# Mutating an antibody against a KTSC domain protein

An arginine stands out on the KTSC domain-containing protein from Bacillaceae, the target here. It sits in a loop where both chains of the starting antibody Fv meet it, one with a glutamate and the other with a tryptophan.

Target sequence: MQLQAINSSKIEAVGYDNNGMILRLKFKYITCDYYEVPSEVYRNFMAASSKNGYFTKHIKNSYRYCIV

Starting design: VH: EVQLVQSGAEVKKPGSSVKVSCKASGGNFRYSTFNWVRQAPGQGLEWMGGILYFLETINYAQKFQGRVTITADESTSTAYMELSSLRSEDTAVYFCARELYGEPDTIEIWGQGTMVTVSS VL: QSVLTQPPSASGTPGLRVTISCSGSSSKIRLHGFNWYQHLPGTAPKLLIHSDNKRASGVPDRFSGSKSGTSASLAISGLQSEDEADYYCAAWDISGQSVVFGGGTKLTVL

Structure prediction before any mutation:
């Protein structure tokens, strides 16, 4: 999965595996994989004016994760 | 070396609260996930909730929502679980568990358990 | 009412293979990341299998896990007397945003 840099103070990069439905978020010190994330959630995250805000509201506590 | 040492056994009255501590050594406390699991006598394992300190991610089992509070203190490398409004059915051994990250080498370390007895 | 169902007991013969099942409550439940734990009374549980089929560090390769749909299976080959223990499956319940454990299986080695 390739990561792309984004404009966010907390989240440095993001990747999405559409087949696996895995959202990878790179933070300053850790990278997290979020599982069973619908592609719509990924698209809305990428379109959000505040990616930190979207993460906090819709992702942080909504999907199982693993630190990678 | 990673270790988890839990606080000692407690005897509590119904209606009171208990707070169990889990002191971690080794590994990186800030980036670990800590889970709390209990086992009542003659029963199976039951997940209560977990915390990832760095992201402030906290999840609680629905059964305990409103009665359980999970916190962590990085300065003392200690995770806590507090259960309020205790009932006799809350008598159990309470475990903390720490997930260390790395897909092929994922290690999960458990504390020794803390017996909490709720009796009238 | 358990989300994950295990047989309450199982038995096996030393040197042979035993399997322990773990079934989701319906084919529509969304589960992720089956783990298997070995639990000896009076001790903390020990992680055997994580991520459906990956052995935890230090676990012998005679332990293996598999997943099919909403069900999982733990297999123990070359069964040994020290394998006598309680075994629990666990998974993430996506809708409940929580870890769920099966009821446990007491394995007897005869």

All structures here are computed rather than measured, so every effect on binding is a prediction. Antibody residues are marked HC (heavy chain) or LC (light chain), unmarked residues belong to the target, and numbering runs sequentially along each chain. Each candidate is built on, and compared with, the incumbent: the best design so far.

## HC N59H

Problem: What happens when histidine replaces this asparagine in CDR-H2?

Solution: HC N59H leaves predicted binding about the same and is not kept. The asparagine only grazes N61, and histidine finds no lasting partner. HC L55 also loses its contact with I30, at no evident cost.

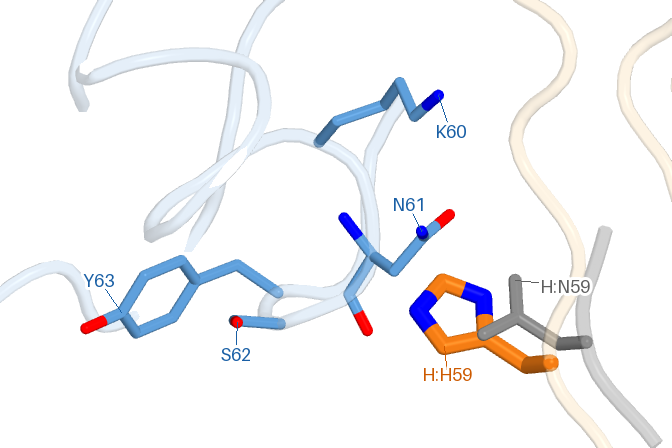
HC N59H near target K60, N61, S62 and Y63, with the old side chain gray, the new one orange and target residues blue. These views use one predicted model apiece and draw its polar contacts as dashes; a bond that most other predictions lack is treated as absent in the text.

## HC L52Y

Problem: How does tyrosine compare with this CDR-H2 leucine?

Solution: HC L52Y is predicted to weaken binding, so leucine stays. It rests against Y65 and I67 on a target strand, whereas the candidate cannot be placed reliably. A larger ring with a polar tip may fit that hydrophobic surface poorly.

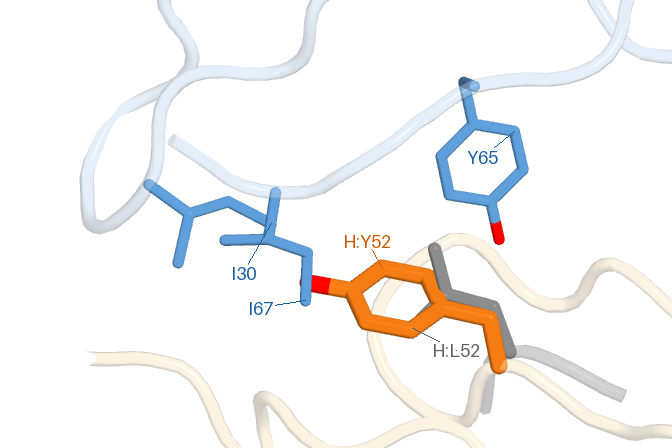
HC L52Y beside target I30, Y65 and I67.

## HC L55Q

Problem: What does glutamine do in place of the next CDR-H2 leucine?

Solution: Weaker binding is predicted for HC L55Q, and it is dropped. Leucine covers the nonpolar F27 and I30, while glutamine leaves the binding geometry uncertain. Its amide probably gains too little there to repay shedding water.

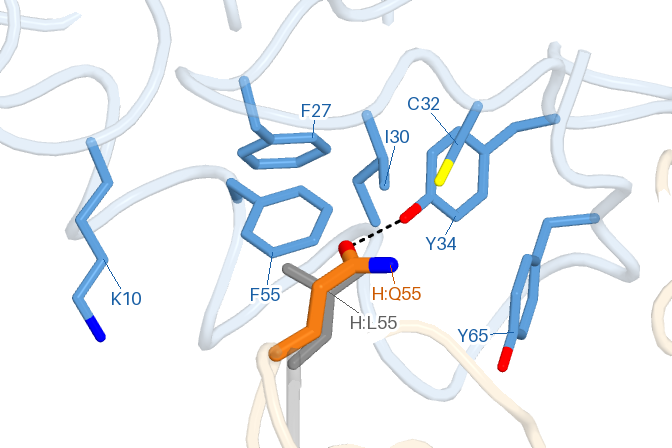
HC L55Q among target residues including F27, I30 and F55.

## HC L55A

Problem: What if the same leucine becomes alanine?

Solution: HC L55A is also predicted to weaken binding, and the incumbent stands. No dependable complex emerges. Alanine is nonpolar but probably too short to cover F27 and I30, suggesting that size matters alongside hydrophobicity.

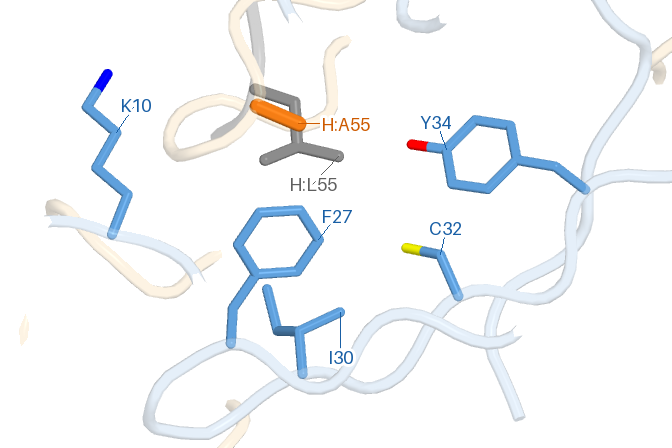
HC L55A with target K10, F27, I30, C32 and Y34.

## HC G102N and LC I94V

Problem: What comes of pairing asparagine in CDR-H3 with valine in CDR-L3?

Solution: HC G102N with LC I94V makes little predicted difference, and neither is retained. Glycine's faint touch on I67 gives way to no steady contact. Valine lies against E36 as isoleucine does, so the shorter side chain appears to do the same job.

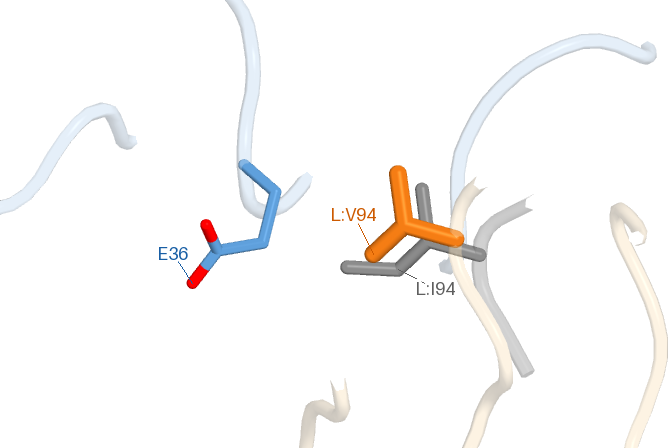
LC I94V next to target E36.

## HC E103P and LC S95N

Problem: How does a candidate fare with proline in CDR-H3 and asparagine in CDR-L3?

Solution: HC E103P and LC S95N together are predicted to strengthen binding, and both enter the incumbent. Proline settles against C66, where glutamate has no lasting contact, although HC Y101 leaves I67. Neither serine nor asparagine at LC 95 engages the target steadily. Proline's packing and rigidity offer a plausible explanation, but this pair does not separate the contributions.

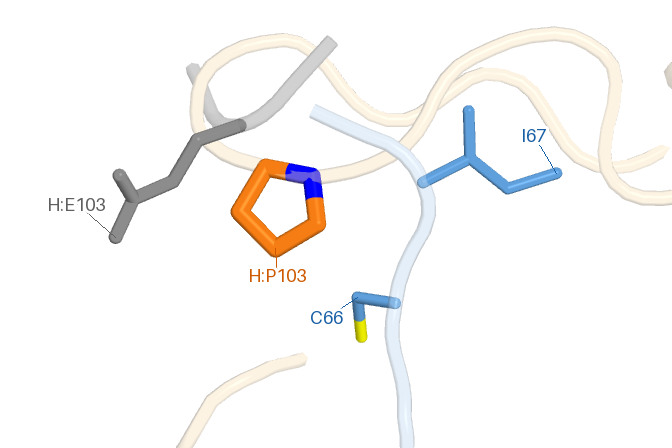
HC E103P beside target C66 and I67.

## HC L55E and HC I58V

Problem: What follows from placing glutamate and valine in CDR-H2?

Solution: HC L55E with HC I58V is predicted to weaken binding greatly, and both are discarded. In the incumbent, HC L55 contacts F27 and I30, and the HC I58 backbone hydrogen-bonds to N61. The candidate has no trustworthy placement. Charge on a hydrophobic patch is the likelier cause, though valine is not tested alone.

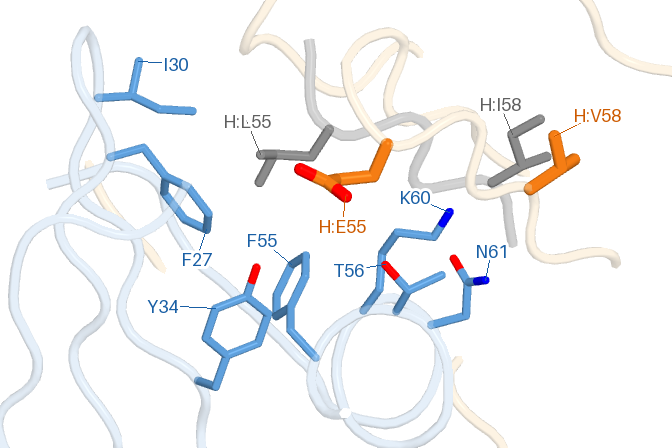
HC L55E and HC I58V laid onto the earlier pose, near target F27, I30, K60 and N61.

## LC W92D

Problem: How does aspartate serve in place of the CDR-L3 tryptophan?

Solution: Predicted binding is far weaker with LC W92D, so tryptophan remains. Its ring lies against R64, and the model cannot settle on an arrangement with aspartate. An acid might seem a natural partner for arginine, but the broad aromatic surface apparently matters more.

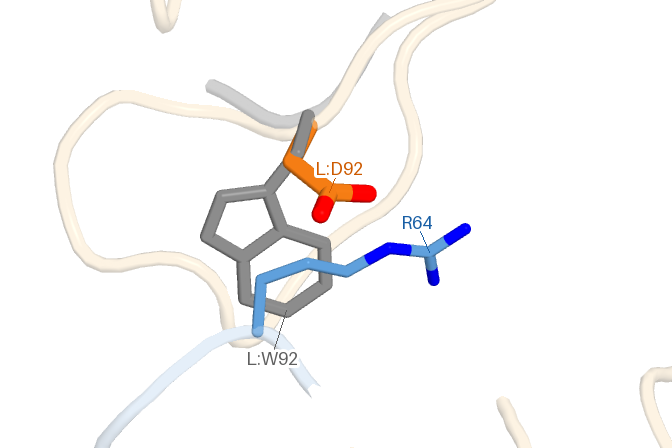
LC W92D laid onto the earlier pose, beside target R64.

## HC Y31V and HC T57G

Problem: What is the effect of valine in CDR-H1 plus glycine in CDR-H2?

Solution: HC Y31V with HC T57G is predicted to weaken binding and is set aside. Tyrosine contacts Y29 and I30, while threonine touches K60 and Y65 and hydrogen-bonds to the K60 backbone. The candidate's orientation is uncertain, and either smaller residue could be giving up useful packing.

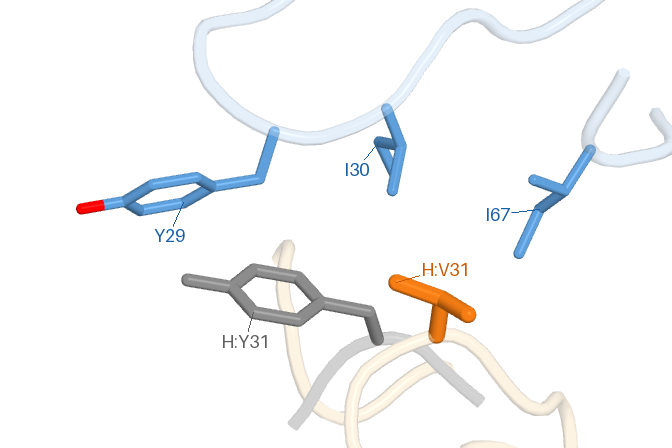
HC Y31V with target Y29, I30 and I67.

## LC S98A

Problem: What happens when this CDR-L3 serine becomes alanine?

Solution: LC S98A is expected to weaken binding, and serine stays. Neither residue holds a contact with the target, so the contacts do not explain the result.

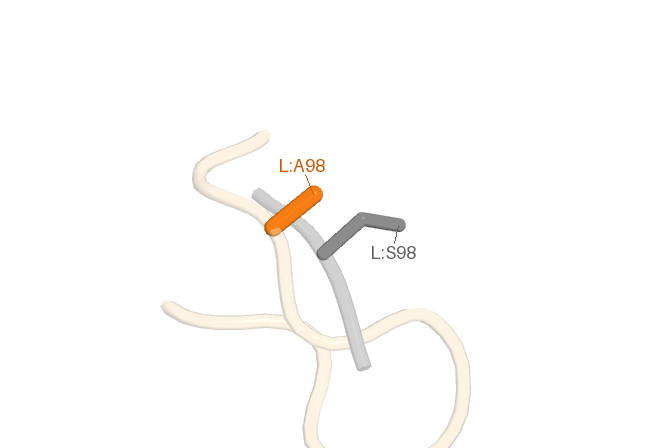
LC S98A, with no target residue close enough to draw.

## HC R30K

Problem: How does lysine compare with arginine in CDR-H1?

Solution: HC R30K is predicted to strengthen binding and joins the incumbent. The positive charge is preserved and neither side chain steadily touches the target, leaving the gain unexplained.

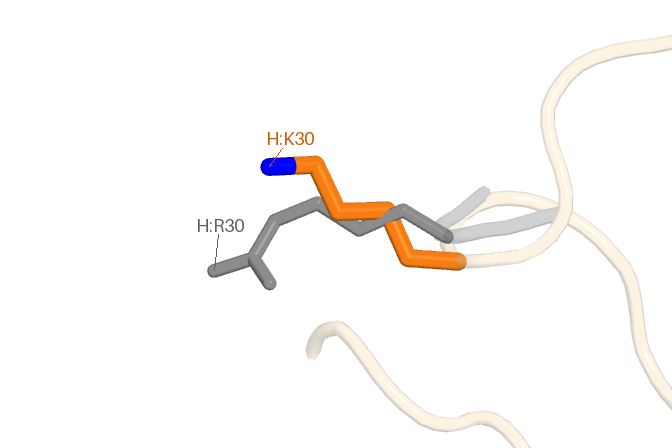
HC R30K, with no target residue in drawing range.

## LC R30K

Problem: What does the same exchange do in CDR-L1?

Solution: Predicted binding is essentially unchanged by LC R30K, which is not adopted. Arginine merely brushes E36 and lysine makes no persistent contact, so there seems little to lose in this pose.

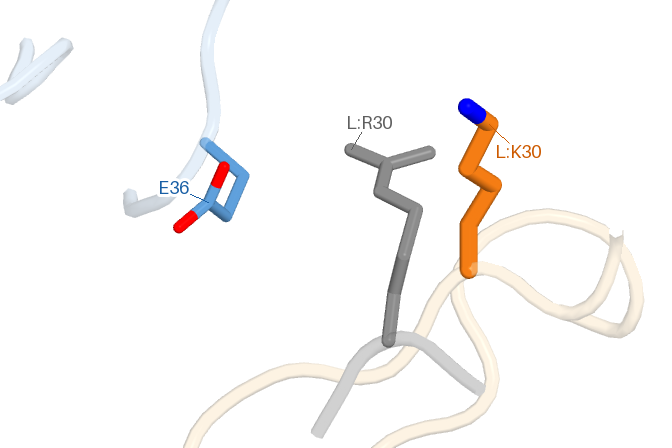
LC R30K near target E36.

## HC Y31T

Problem: What if threonine replaces the CDR-H1 tyrosine?

Solution: HC Y31T is predicted to weaken binding, so the incumbent holds. Threonine keeps I30 but loses Y29, and the hydrogen bond from HC T33 to Y65 disappears. Elsewhere, HC K30 reaches Y29, HC P103 meets R64, and HC G102 forms a backbone-to-backbone hydrogen bond with I67. These additions apparently cannot make up for the aromatic ring.

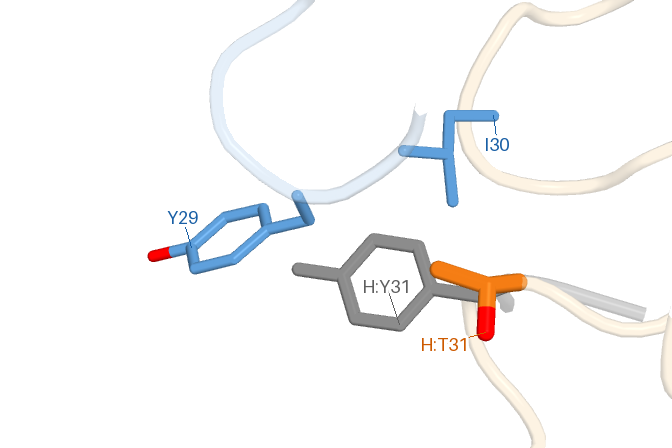
HC Y31T beside target Y29 and I30.

## HC Y31V and LC I94R

Problem: How does valine in CDR-H1 combine with arginine in CDR-L3?

Solution: The prediction for HC Y31V with LC I94R is weaker binding, and neither goes forward. Valine still contacts Y29 and I30, and arginine turns packing against E36 into a salt bridge. HC K30 gains Y29, and HC L52 trades I67 for I30. However, the hydrogen bonds from HC T33 to Y65 and from HC T57 to the K60 backbone vanish. Those losses may outweigh the salt bridge, though neither mutation can be blamed alone.

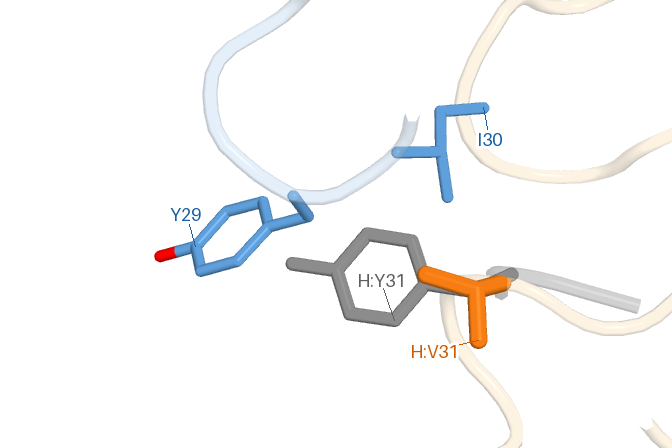
HC Y31V next to target Y29 and I30.

## HC P103Y

Problem: What does tyrosine do in place of the CDR-H3 proline?

Solution: HC P103Y is predicted to weaken binding sharply and is rejected. Tyrosine only skims C66, where proline sits closely. The antibody shifts, losing hydrogen bonds from HC T33 to Y65, HC T57 to K60 and HC I58 to N61. Proline's compact, rigid ring may help set the loop's shape.

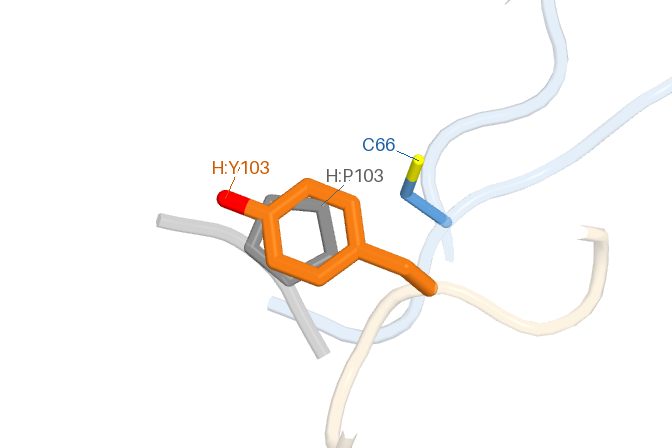
HC P103Y near target C66, with the old binder laid onto the new pose.

## HC I58Y and LC W92Q

Problem: What results from tyrosine in CDR-H2 together with glutamine in CDR-L3?

Solution: Much weaker binding is predicted for HC I58Y with LC W92Q, and the incumbent is retained. The original residues supply a backbone hydrogen bond to N61 and packing against R64, respectively, and the candidate yields no reliable structure of the complex. Losing tryptophan is a plausible cause given LC W92D, but the added tyrosine may contribute.

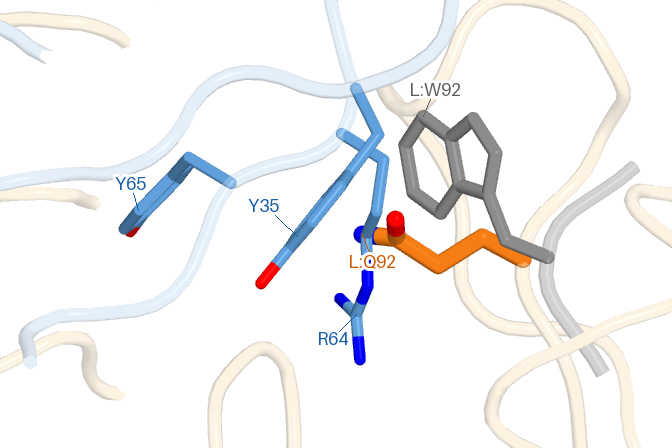
LC W92Q laid onto the earlier pose, with target Y35, R64 and Y65.

## HC P103E

Problem: What happens when this CDR-H3 position returns to its starting glutamate?

Solution: HC P103E is predicted to weaken binding severely, so proline stays. Without the ring that rests on C66, the antibody has no convincing placement. Because LC N95 remains, this candidate isolates proline's value in the incumbent. The contacts do not explain why glutamate is better accommodated in the starting design.

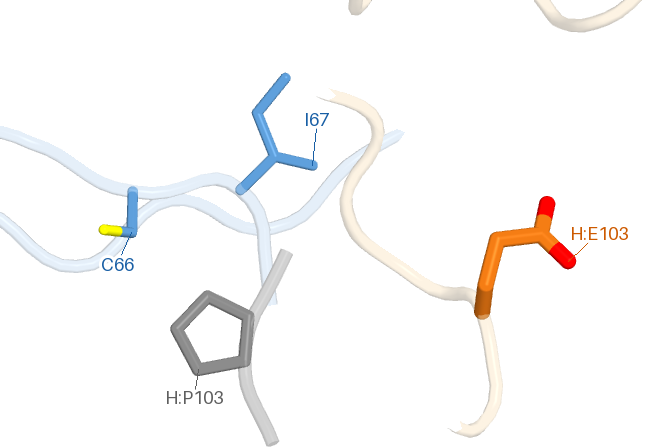
HC P103E laid onto the earlier pose, near target C66 and I67.

## HC D105E

Problem: How does glutamate compare with aspartate farther along CDR-H3?

Solution: HC D105E is predicted to strengthen binding greatly, and this candidate becomes the incumbent. Neither acid has a steady target contact, yet the pose moves. HC Y31 gains K28, and HC F54 leaves Y29 for K10 and F27. Meanwhile Y65 loses its hydrogen bond with HC T33 and its packing with HC L52. The extra methylene may act indirectly through loop shape, but the contacts do not reveal how.

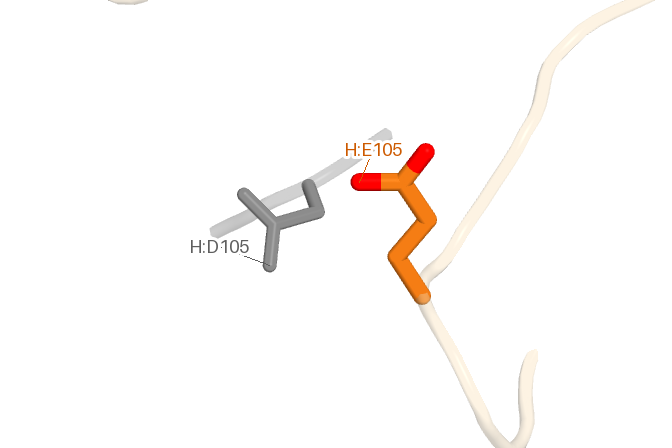
HC D105E, with the old binder laid onto the new pose and no target residue near enough to draw.

## The resulting design

The best design overall carries HC R30K, HC E103P, HC D105E and LC S95N. It is predicted to bind far more strongly than the start, and its interface is modeled with confidence.

Final design: VH: EVQLVQSGAEVKKPGSSVKVSCKASGGNFKYSTFNWVRQAPGQGLEWMGGILYFLETINYAQKFQGRVTITADESTSTAYMELSSLRSEDTAVYFCARELYGPPETIEIWGQGTMVTVSS VL: QSVLTQPPSASGTPGLRVTISCSGSSSKIRLHGFNWYQHLPGTAPKLLIHSDNKRASGVPDRFSGSKSGTSASLAISGLQSEDEADYYCAAWDINGQSVVFGGGTKLTVL

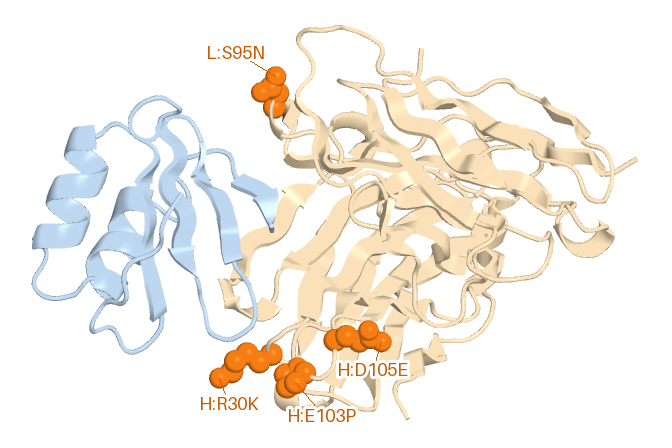
The whole final complex, with the target pale blue, the binder pale orange and side chains that differ from the start as orange spheres.

## What this target wants from a binder

The predictions favor aromatic and hydrophobic cover for the target loop from F27 to I30. In the final pose, HC Y31 meets K28 and Y29, HC F54 meets K10 and F27, and HC L55 meets F27 and the target's F55. HC Y101 spans Y29, I30 and I67, with HC L52 also on I67. HC P103 now rests against Y29 instead of C66.

From R64 to V68, the modeled interface combines packing with hydrogen bonds. LC W92 lies on C66, LC Q97 lies on R64 and Y65, and both bond to the Y65 backbone. LC H32 contacts C66 and V68 and bonds to the I67 backbone, while LC N95 makes a backbone hydrogen bond with R64. HC T57 and HC N59 also hold Y65. Nearby, LC I94 touches Y35, and LC R30 forms a salt bridge with E36 despite sitting close to the like-charged R64.

Among the residues tried, the predictions favor leucine at HC 52 and HC 55, aromatic rings at HC 31 and LC 92, and proline at HC 103, although those comparisons precede the final shift in pose. They disfavor shrinking HC L55 or making it polar, swapping HC L52 for a bulkier ring, and trading LC W92 for a charge. They also favor lysine at HC 30, glutamate at HC 105 and serine at LC 98, so small differences deserve attention even at positions without steady target contact.